Scientist: How does a binder grip a surface crowded with carboxylates, which are already well served by water? The site lies on a clostridial dinitrogenase iron-molybdenum cofactor biosynthesis protein, where an acidic helix runs beside a strand. The binder is a nanobody.

Target sequence: MKKIAVPTDGDNVAQHFGRCPQYTIVEADGDEIKSKELIENPGHKPGFLPKYLNERNVDVVLAGGMGRRAKDLFDQNGIESETGVTGVVDEAIEEYLAGNLDAEGDICDHDEHDCDH

Starting nanobody: QVQLVETGGGLVQPGGSLRLSCAASGFTFSLNRMGWARQVPGKGLEWVSYIYSSGTAKYQSSVKGRFTISRDNAKSTVYLQMNSLKPEDTAVYYCARPTGLPRPFGFSLGMAYWGQGTQVTVSS

Predicted structure:
């Protein structure tokens, strides 16, 4: 079981890890999403959020961007973090679990050699 | 346990339409991606379409504009509306919960959960 946190603004991945109204928390077994929870951002103080997510046993953070301090704190706690994540939260999580965020959801017909960009 | 039950296949003339349905159970349907694959005689399995839990749909290039995937989360059901059918669409169609993105001309056996399949035959 893997726990994934995503900074969330409406339906979308928030641009900034710490400046977002909510976090989406999912639990997944392999690539099956078992549960989804939306929580309010508990605060905006620097350094607090990585500790908060670690205490919730978060394994992975998917975010648009984050500061170096947050990245360092995630690394220190063994939390995987991916930046440059955009789009609809649910789709980003589903693509992460499929191991293919760089495919960006296109179906390749595979008769064409340029599907891989 | 995961169960996927396809219905709606049949024999249809070229240019005709069919609507496939898939009733799903045994997993959290509303939170997970669903799709349709087909077994074309002599070509192996290929992905046709998939739909994210958000409702965003993706299609293989050969069916874009002719096929429409949709889902009803309240009924745990996924659909495939197939219009302007061609003889090359003849296949066994499987409902699936994909476990990765489709590979070119090889299907990942590790693994969509699959239904039993429903035959679609497009012939004069």
């Amino acid at each position: 079981m893997k726990k994934i946190a995503v900074p969330t603004d409406g339906d979308n991945v928030a641009q900034h890890f710490g400046r977002c109204p909510q976090y989406t928390i999912v639990e997944a077994d392999g690539d099956e999403i078992k549960s989804k929870e939306l929580i309010e951002n508990p605060g905006h103080k620097p350094g607090f959020l990585p500790k908060y997510l670690n205490e919730r046993n978060v394994d992975v953070v998917l975010a648009g961007g984050m500061g170096r301090r947050a990245k360092d704190l995630f690394d220190q706690n063994g939390i995987e973090s991916e930046t440059g994540v955009t789009g609809v939260v649910d789709e980003a999580i589903e693509e992460y679990l499929a191991g293919n965020l760089d495919a960006e959801g296109d179906i390749c017909d595979h008769d064409e050699h340029d599907c891989d960009h | 346990q995961v169960q996927l039950v396809e219905t709606g296949g049949g024999l249809v003339q070229p240019g005709g339409s069919l609507r496939l349905s898939c009733a799903a159970s045994g997993f959290t349907f509303s939170l997970n991606r669903m799709g349709w694959a087909r077994q074309v005689p002599g070509k192996g399995l290929e992905w046709v379409s998939y739909i994210y839990s958000s409702g965003t749909a993706k299609y293989q290039s050969s069916v874009k504009g002719r096929f429409t995937i949709s889902r009803d989360n309240a009924k745990s059901t996924v659909y495939l509306q197939m219009n302007s059918l061609k003889p090359e669409d003849t296949a066994v169609y499987y409902c699936a919960r994909p476990t990765g993105l489709p590979r070119p001309f090889g299907f990942s056996l590790g693994m969509a959960y699959w239904g039993q399949g429903t035959q679609v035959t497009v012939s004069s």

Colleague: Every structure and effect described here is computed rather than measured. Numbering is sequential along each chain, with no antibody scheme. Initially, the nanobody's CDR1 loop meets the target strand at Glu32 to Lys36 and reaches the helix, CDR2 faces that helix at Glu91, Glu94 and Glu95, and CDR3 touches target Asp31, Glu32 and Asn100.

Scientist: In CDR1, Asn32 rests against target Glu32 and Ile33 and hydrogen-bonds to the Ile33 backbone. Does Asn32Arg improve binding, or is it a liability?

Colleague: It's predicted to be a severe liability. No reliable pose emerges. Arginine is probably too long to reproduce that backbone bond, however attractive its charge looks here.

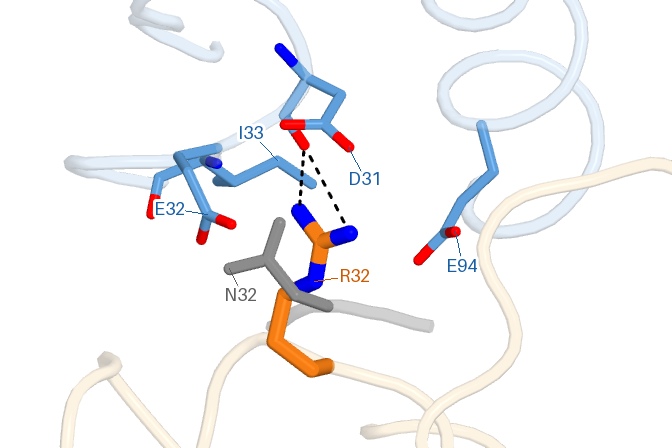
Asn32Arg is shown with the old side chain gray, the new one orange, and target Asp31, Glu32, Ile33 and Glu94 blue. Only one of the repeated predictions is pictured each time, with dashes for its possible hydrogen bonds; a bond that most other predictions lack is treated as absent in the text.

Scientist: Ser54 in CDR2 hydrogen-bonds to target Glu91, while Gly100 in CDR3 grazes target Asp31 and Ala98. Is Ser54Tyr/Gly100Ala a better binder, worse, or equivalent?

Colleague: A worse binder, by prediction, with an uncertain placement. Tyrosine may crowd the helix, but the added methyl at position 100 could also contribute.

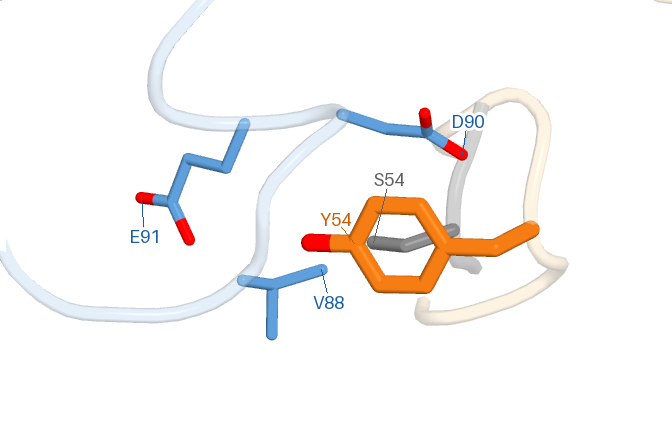
Ser54Tyr is shown with target Val88, Asp90 and Glu91.

Scientist: Tyr50 in CDR2 only brushes target Glu95. Does Tyr50Thr lose or gain affinity?

Colleague: Neither, in the predictions, so the starting design stays. Threonine has no consistent target contact, the pose shifts, and binder Ser54 stops packing against target Glu91. The ring seems dispensable.

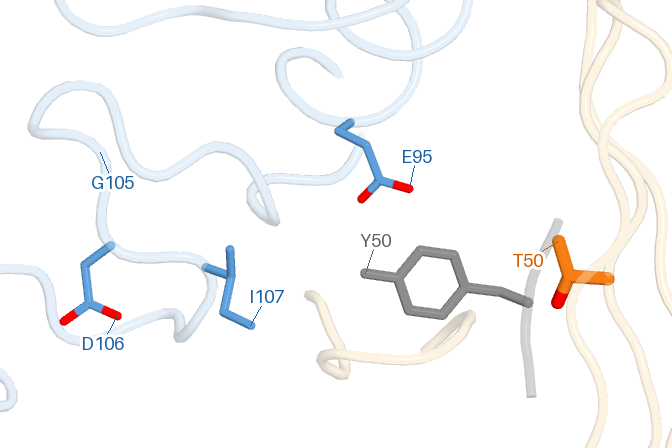
Tyr50Thr is shown with target Glu95, Gly105, Asp106 and Ile107.

Scientist: Tyr52 in CDR2 lies across target Glu91, Glu94 and Glu95, hydrogen-bonding to the last. Tyr52Arg would impair recognition: true or false?

Colleague: True, predicted recognition is impaired, and the mutant has no dependable pose. Positive charge apparently cannot substitute for a ring that covers the glutamates' carbon chains while presenting a hydroxyl.

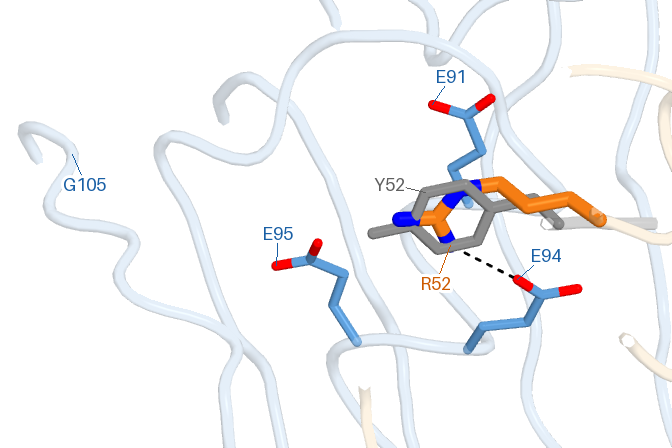
Tyr52Arg is shown with target Glu91, Glu94 and Glu95.

Scientist: In CDR3, Leu101 leans on target Asn100, and Pro104 has no regular partner. Does Leu101Val/Pro104Asp help binding or hinder it?

Colleague: It improves predicted binding, and both replacements carry forward. Val101 only skims target Ala98 and Asn100, and Asp104 makes no lasting contact, so the contacts don't explain the gain.

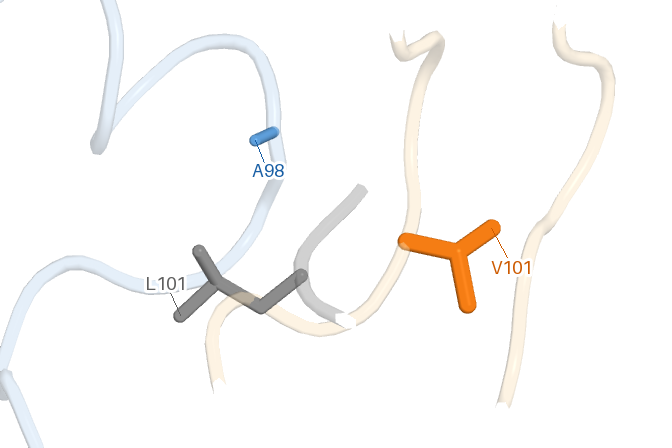
Leu101Val is shown near target Ala98, with the old binder laid onto the new pose.

Scientist: Binder Asn32 holds the target's Ile33 backbone, and Tyr52 covers its three helix glutamates. Evaluate Asn32Tyr/Tyr52Ile: better, worse, or equivalent?

Colleague: A far worse binder, as modelled, without a credible pose. Both original hydrogen bonds are probably lost, though the two effects can't be separated.

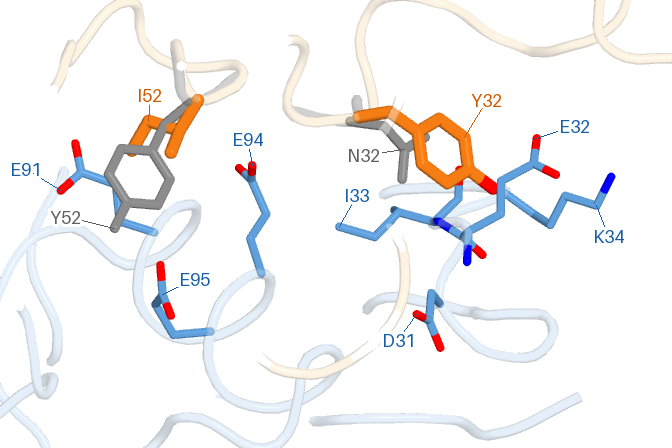
Asn32Tyr/Tyr52Ile is laid onto the earlier design's pose, with target Asp31 to Lys34, Glu91, Glu94 and Glu95.

Scientist: Tyr52Trp/Thr99Ala changes the ring over the glutamates and a CDR3 threonine sitting against target Asp31. Does affinity rise or fall relative to the best design so far?

Colleague: Predicted affinity falls. Tryptophan still covers all three glutamates but makes no hydrogen bond to target Glu95, and alanine hardly reaches Asp31. Either loss could account for the decline.

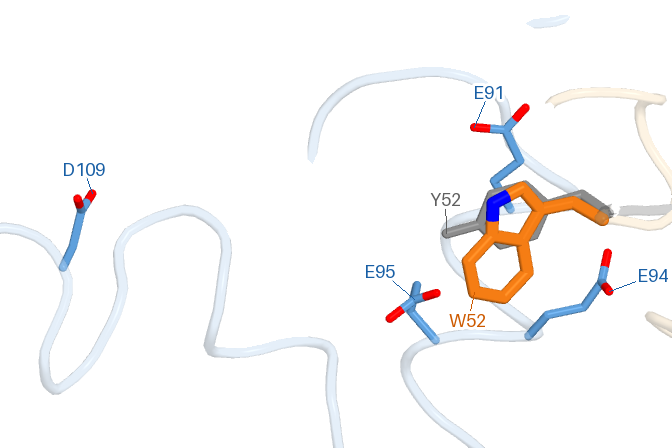
Tyr52Trp is shown with target Glu91, Glu94, Glu95 and Asp109.

Scientist: Tyr52Asn/Arg97His changes that same tyrosine and a CDR3 arginine resting against target Glu32. Is it true that this would impair recognition?

Colleague: True, modelled recognition suffers badly, and the placement is unresolved. Asparagine can hydrogen-bond but may lack the ring's reach, while histidine gives up most of the positive charge beside an acidic patch.

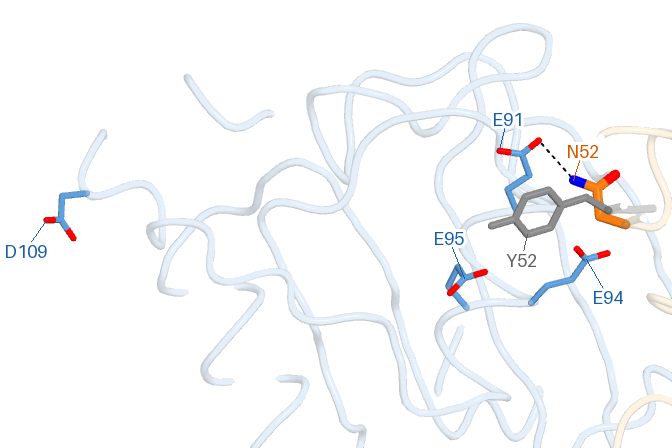
Tyr52Asn is shown with target Glu91, Glu94, Glu95 and Asp109.

Scientist: Leu31 in CDR1 nestles against Ile33, Ser35 and Lys36 on the target strand, and binder Ser54 bonds to target Glu91. Is Leu31Ile/Ser54His an improvement or a liability?

Colleague: A large predicted liability, with no trustworthy pose. Isoleucine branches closer to the backbone than leucine and may fit the strand poorly, or histidine may be too bulky for serine's place beside the helix.

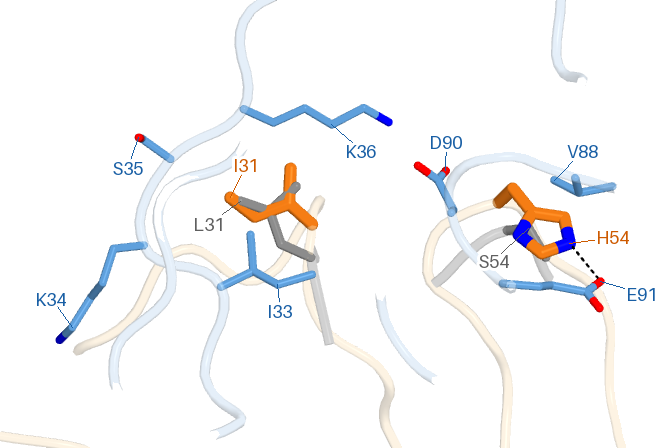
Leu31Ile/Ser54His is shown with target Ile33 to Lys36, Val88, Asp90 and Glu91.

Scientist: Arg103 in CDR3 has no consistent target partner at this stage, whereas Tyr52 spans the helix glutamates. Is Tyr52Lys/Arg103Leu better, worse, or equivalent?

Colleague: It's computed to be a much worse binder, and its position on the target is uncertain. Like arginine, lysine probably makes a poor stand-in for the flat ring, although removing a positive charge from CDR3 may matter too.

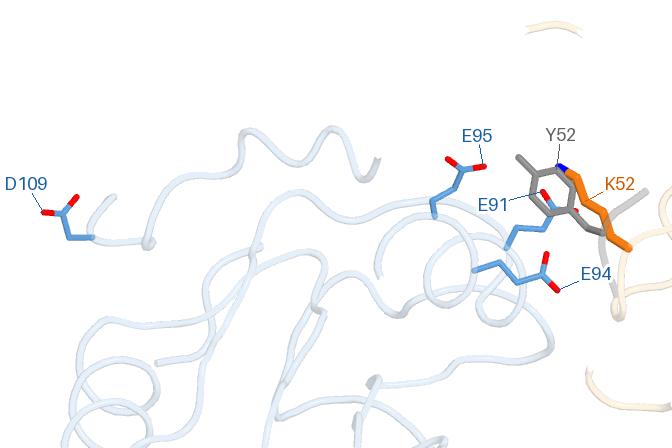
Tyr52Lys is shown with target Glu91, Glu94, Glu95 and Asp109.

Scientist: Thr28 in CDR1 hydrogen-bonds through its backbone to target Glu32. Could you tell me whether Thr28Val loses or gains affinity?

Colleague: It gains predicted affinity and becomes the best design so far. Valine rests against target Lys34 in place of that bond, and binder Arg33 loses a backbone hydrogen bond to target Glu94. Exchanging a hydroxyl for a methyl preserves the shape, and the more nonpolar surface may suit lysine's carbon chain.

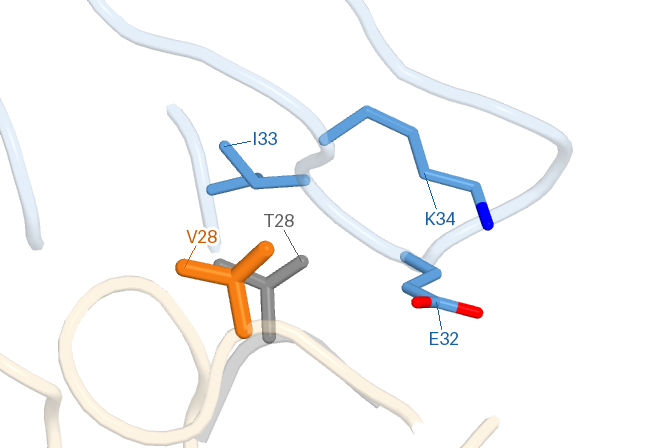
Thr28Val is shown with target Glu32, Ile33 and Lys34.

Scientist: In CDR3, Thr99 sits against target Asp31, and Phe107 has no lasting target contact. Thr99Val/Phe107Gly would impair recognition: true or false?

Colleague: False; recognition is predicted to improve, and both replacements are kept. Val99 still meets target Asp31, and Gly107 has no regular partner. Binder Val101 now hydrogen-bonds through its backbone to target Asn100 instead of packing against it. The loop may settle differently, but neither replacement can take sole credit.

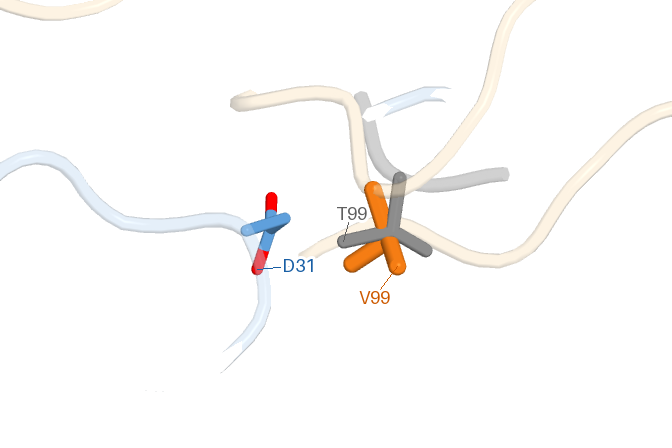
Thr99Val is shown with target Asp31.

Scientist: Ser54Glu/Val101Leu changes the serine bonded to target Glu91 and the valine whose backbone holds target Asn100. Does it improve binding, or is it a liability?

Colleague: It's a major liability in the predictions. Glu54 lies against target Val88 and Asp90, bringing two negative charges together. Leu101 keeps the backbone bond, and binder Val28 gains one to target Glu32. Repulsion is a plausible cause, though the pair doesn't isolate it.

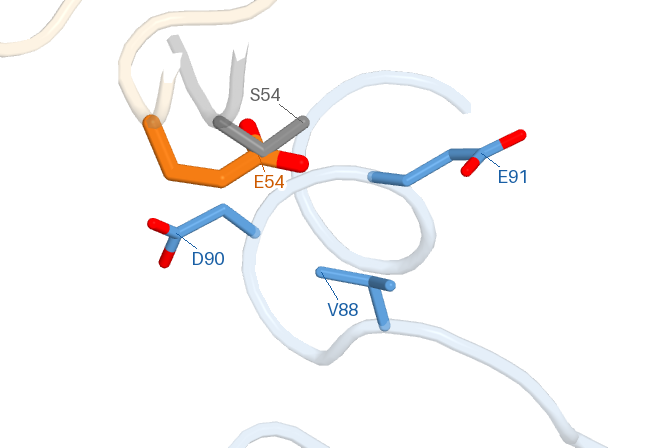
Ser54Glu is shown with target Val88, Asp90 and Glu91.

Scientist: Arg33 in CDR1 forms a salt bridge with target Glu95, and Ser53 in CDR2 bonds to target Glu94 through both backbone and side chain. Evaluate Arg33Lys/Ser53Thr: better, worse, or equivalent?

Colleague: A far worse binder, by prediction. Yet Lys33 keeps the salt bridge and adds packing and a backbone bond to target Glu94, while Thr53 keeps serine's bonds and adds one to target Asp90. Binder Val28 does lose its contact with target Lys34, but the contacts hardly explain so large a drop.

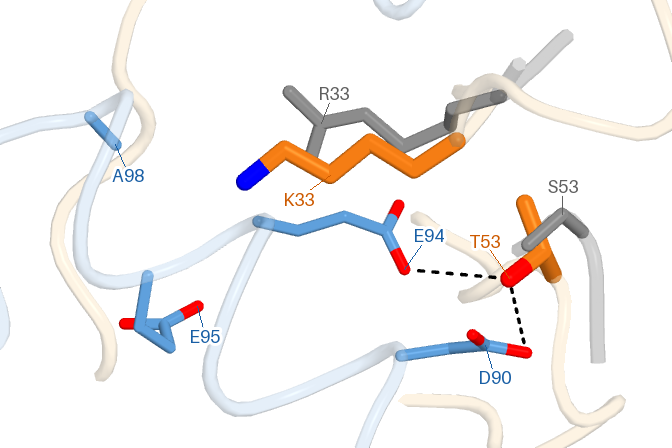
Arg33Lys/Ser53Thr is shown with target Asp90, Glu94, Glu95 and Ala98.

Scientist: Binder Leu31 lies on the target strand and Tyr52 on the helix. Does Leu31Met/Tyr52Ala gain or lose affinity?

Colleague: It loses a great deal of predicted affinity, and no convincing pose remains. Alanine removes both ring and hydroxyl, which fits the other losses at position 52. The flexible methionine's share is unknown.

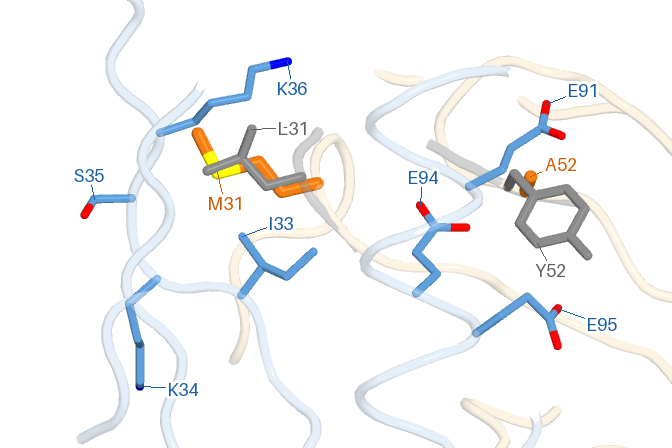
Leu31Met/Tyr52Ala is shown with target Ile33 to Lys36, Glu91, Glu94 and Glu95.

Scientist: In CDR3, Val99 touches target Asp31, and Leu109 has no persistent target contact. Suppose I say Val99Ser/Leu109Pro would impair recognition. Is that true?

Colleague: Not true; computed recognition improves, making this the best design so far. Ser99 hydrogen-bonds to target Asp31, and Pro109 has no regular partner. Binder Phe27 and Val28 stop packing against target Glu32 and Lys34, respectively. A small hydroxyl plausibly suits the carboxylate, while proline may restrain the loop, so either could contribute.

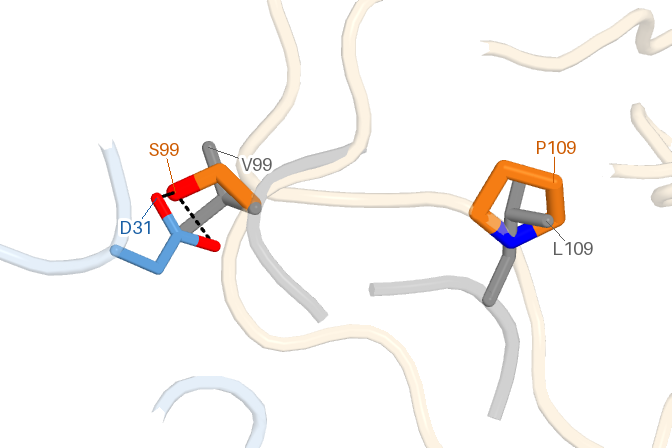
Val99Ser/Leu109Pro is shown with target Asp31.

Scientist: Binder Asn32 bonds to the target's Ile33 backbone, and Ser99 to its Asp31. Does Asn32Val/Ser99Lys help binding or hinder it?

Colleague: It's expected to hinder binding greatly. Val32 only grazes target Glu32 and Ile33, and Lys99 rests against Asp31 without forming a salt bridge. Two hydrogen bonds disappear, which probably explains the loss.

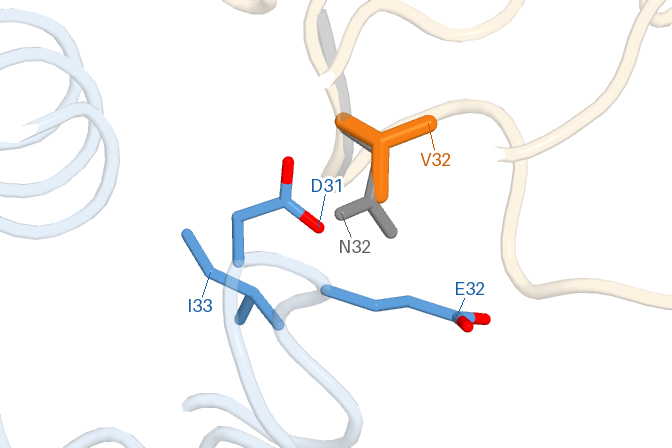
Asn32Val is shown with target Asp31, Glu32 and Ile33.

Scientist: Binder Ser54 still bonds to target Glu91, and Arg97 now forms salt bridges with target Asp31 and Glu32. Is Ser54Lys/Arg97Asn better, worse, or equivalent?

Colleague: A worse binder, as modelled. Lys54 gains a salt bridge with target Asp90 but comes near the positive target Lys36. Asn97 has no lasting contact, and binder Arg33 loses its bridge to target Glu95. One new ion pair apparently cannot repay those lost.

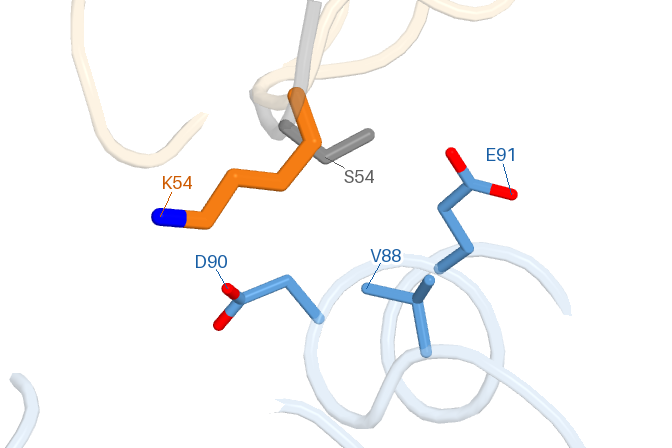
Ser54Lys is shown with target Val88, Asp90 and Glu91.

Scientist: Which design comes out best overall?

Colleague: The one carrying Thr28Val/Thr99Ser/Leu101Val/Pro104Asp/Phe107Gly/Leu109Pro. It's predicted to bind far better than the start, with a confidently modelled interface. Binder Arg103, though unchanged, now lies against target Glu95 and forms a salt bridge with it.

Final nanobody: QVQLVETGGGLVQPGGSLRLSCAASGFVFSLNRMGWARQVPGKGLEWVSYIYSSGTAKYQSSVKGRFTISRDNAKSTVYLQMNSLKPEDTAVYYCARPSGVPRDFGGSPGMAYWGQGTQVTVSS

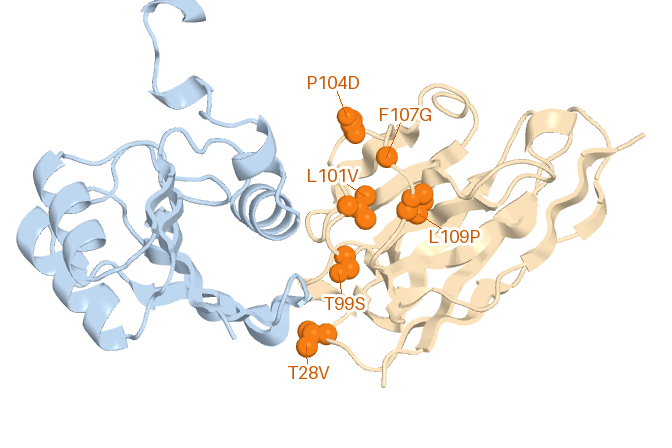
The final complex is shown with the target pale blue, the binder pale orange, and side chains that differ from the start as orange spheres.

Scientist: So what does this target want from a binder?

Colleague: The predictions favor well-placed hydrogen bond donors. Against the target helix, they favor binder Tyr52, with its ring across the glutamates and its hydroxyl on Glu95, and the small hydroxyl side chains of Ser53, Ser54 and Thr56 serving target Glu94 and Glu91. Against the strand, they favor nonpolar Leu31 for packing and the short amide of Asn32 for the target's Ile33 backbone. Binder arginines at 33, 97 and 103 supply the salt bridges.

Around that core, the predictions favor valine at 28 and leave room to vary CDR3, including serine at 99 beside target Asp31. They disfavor replacing Tyr52 or Asn32, putting a larger or acidic residue at 54, and giving up Arg97, although much of that evidence comes from paired replacements. Even on this acidic surface, they argue against trading a well-fitted hydrogen bond for an extra positive charge.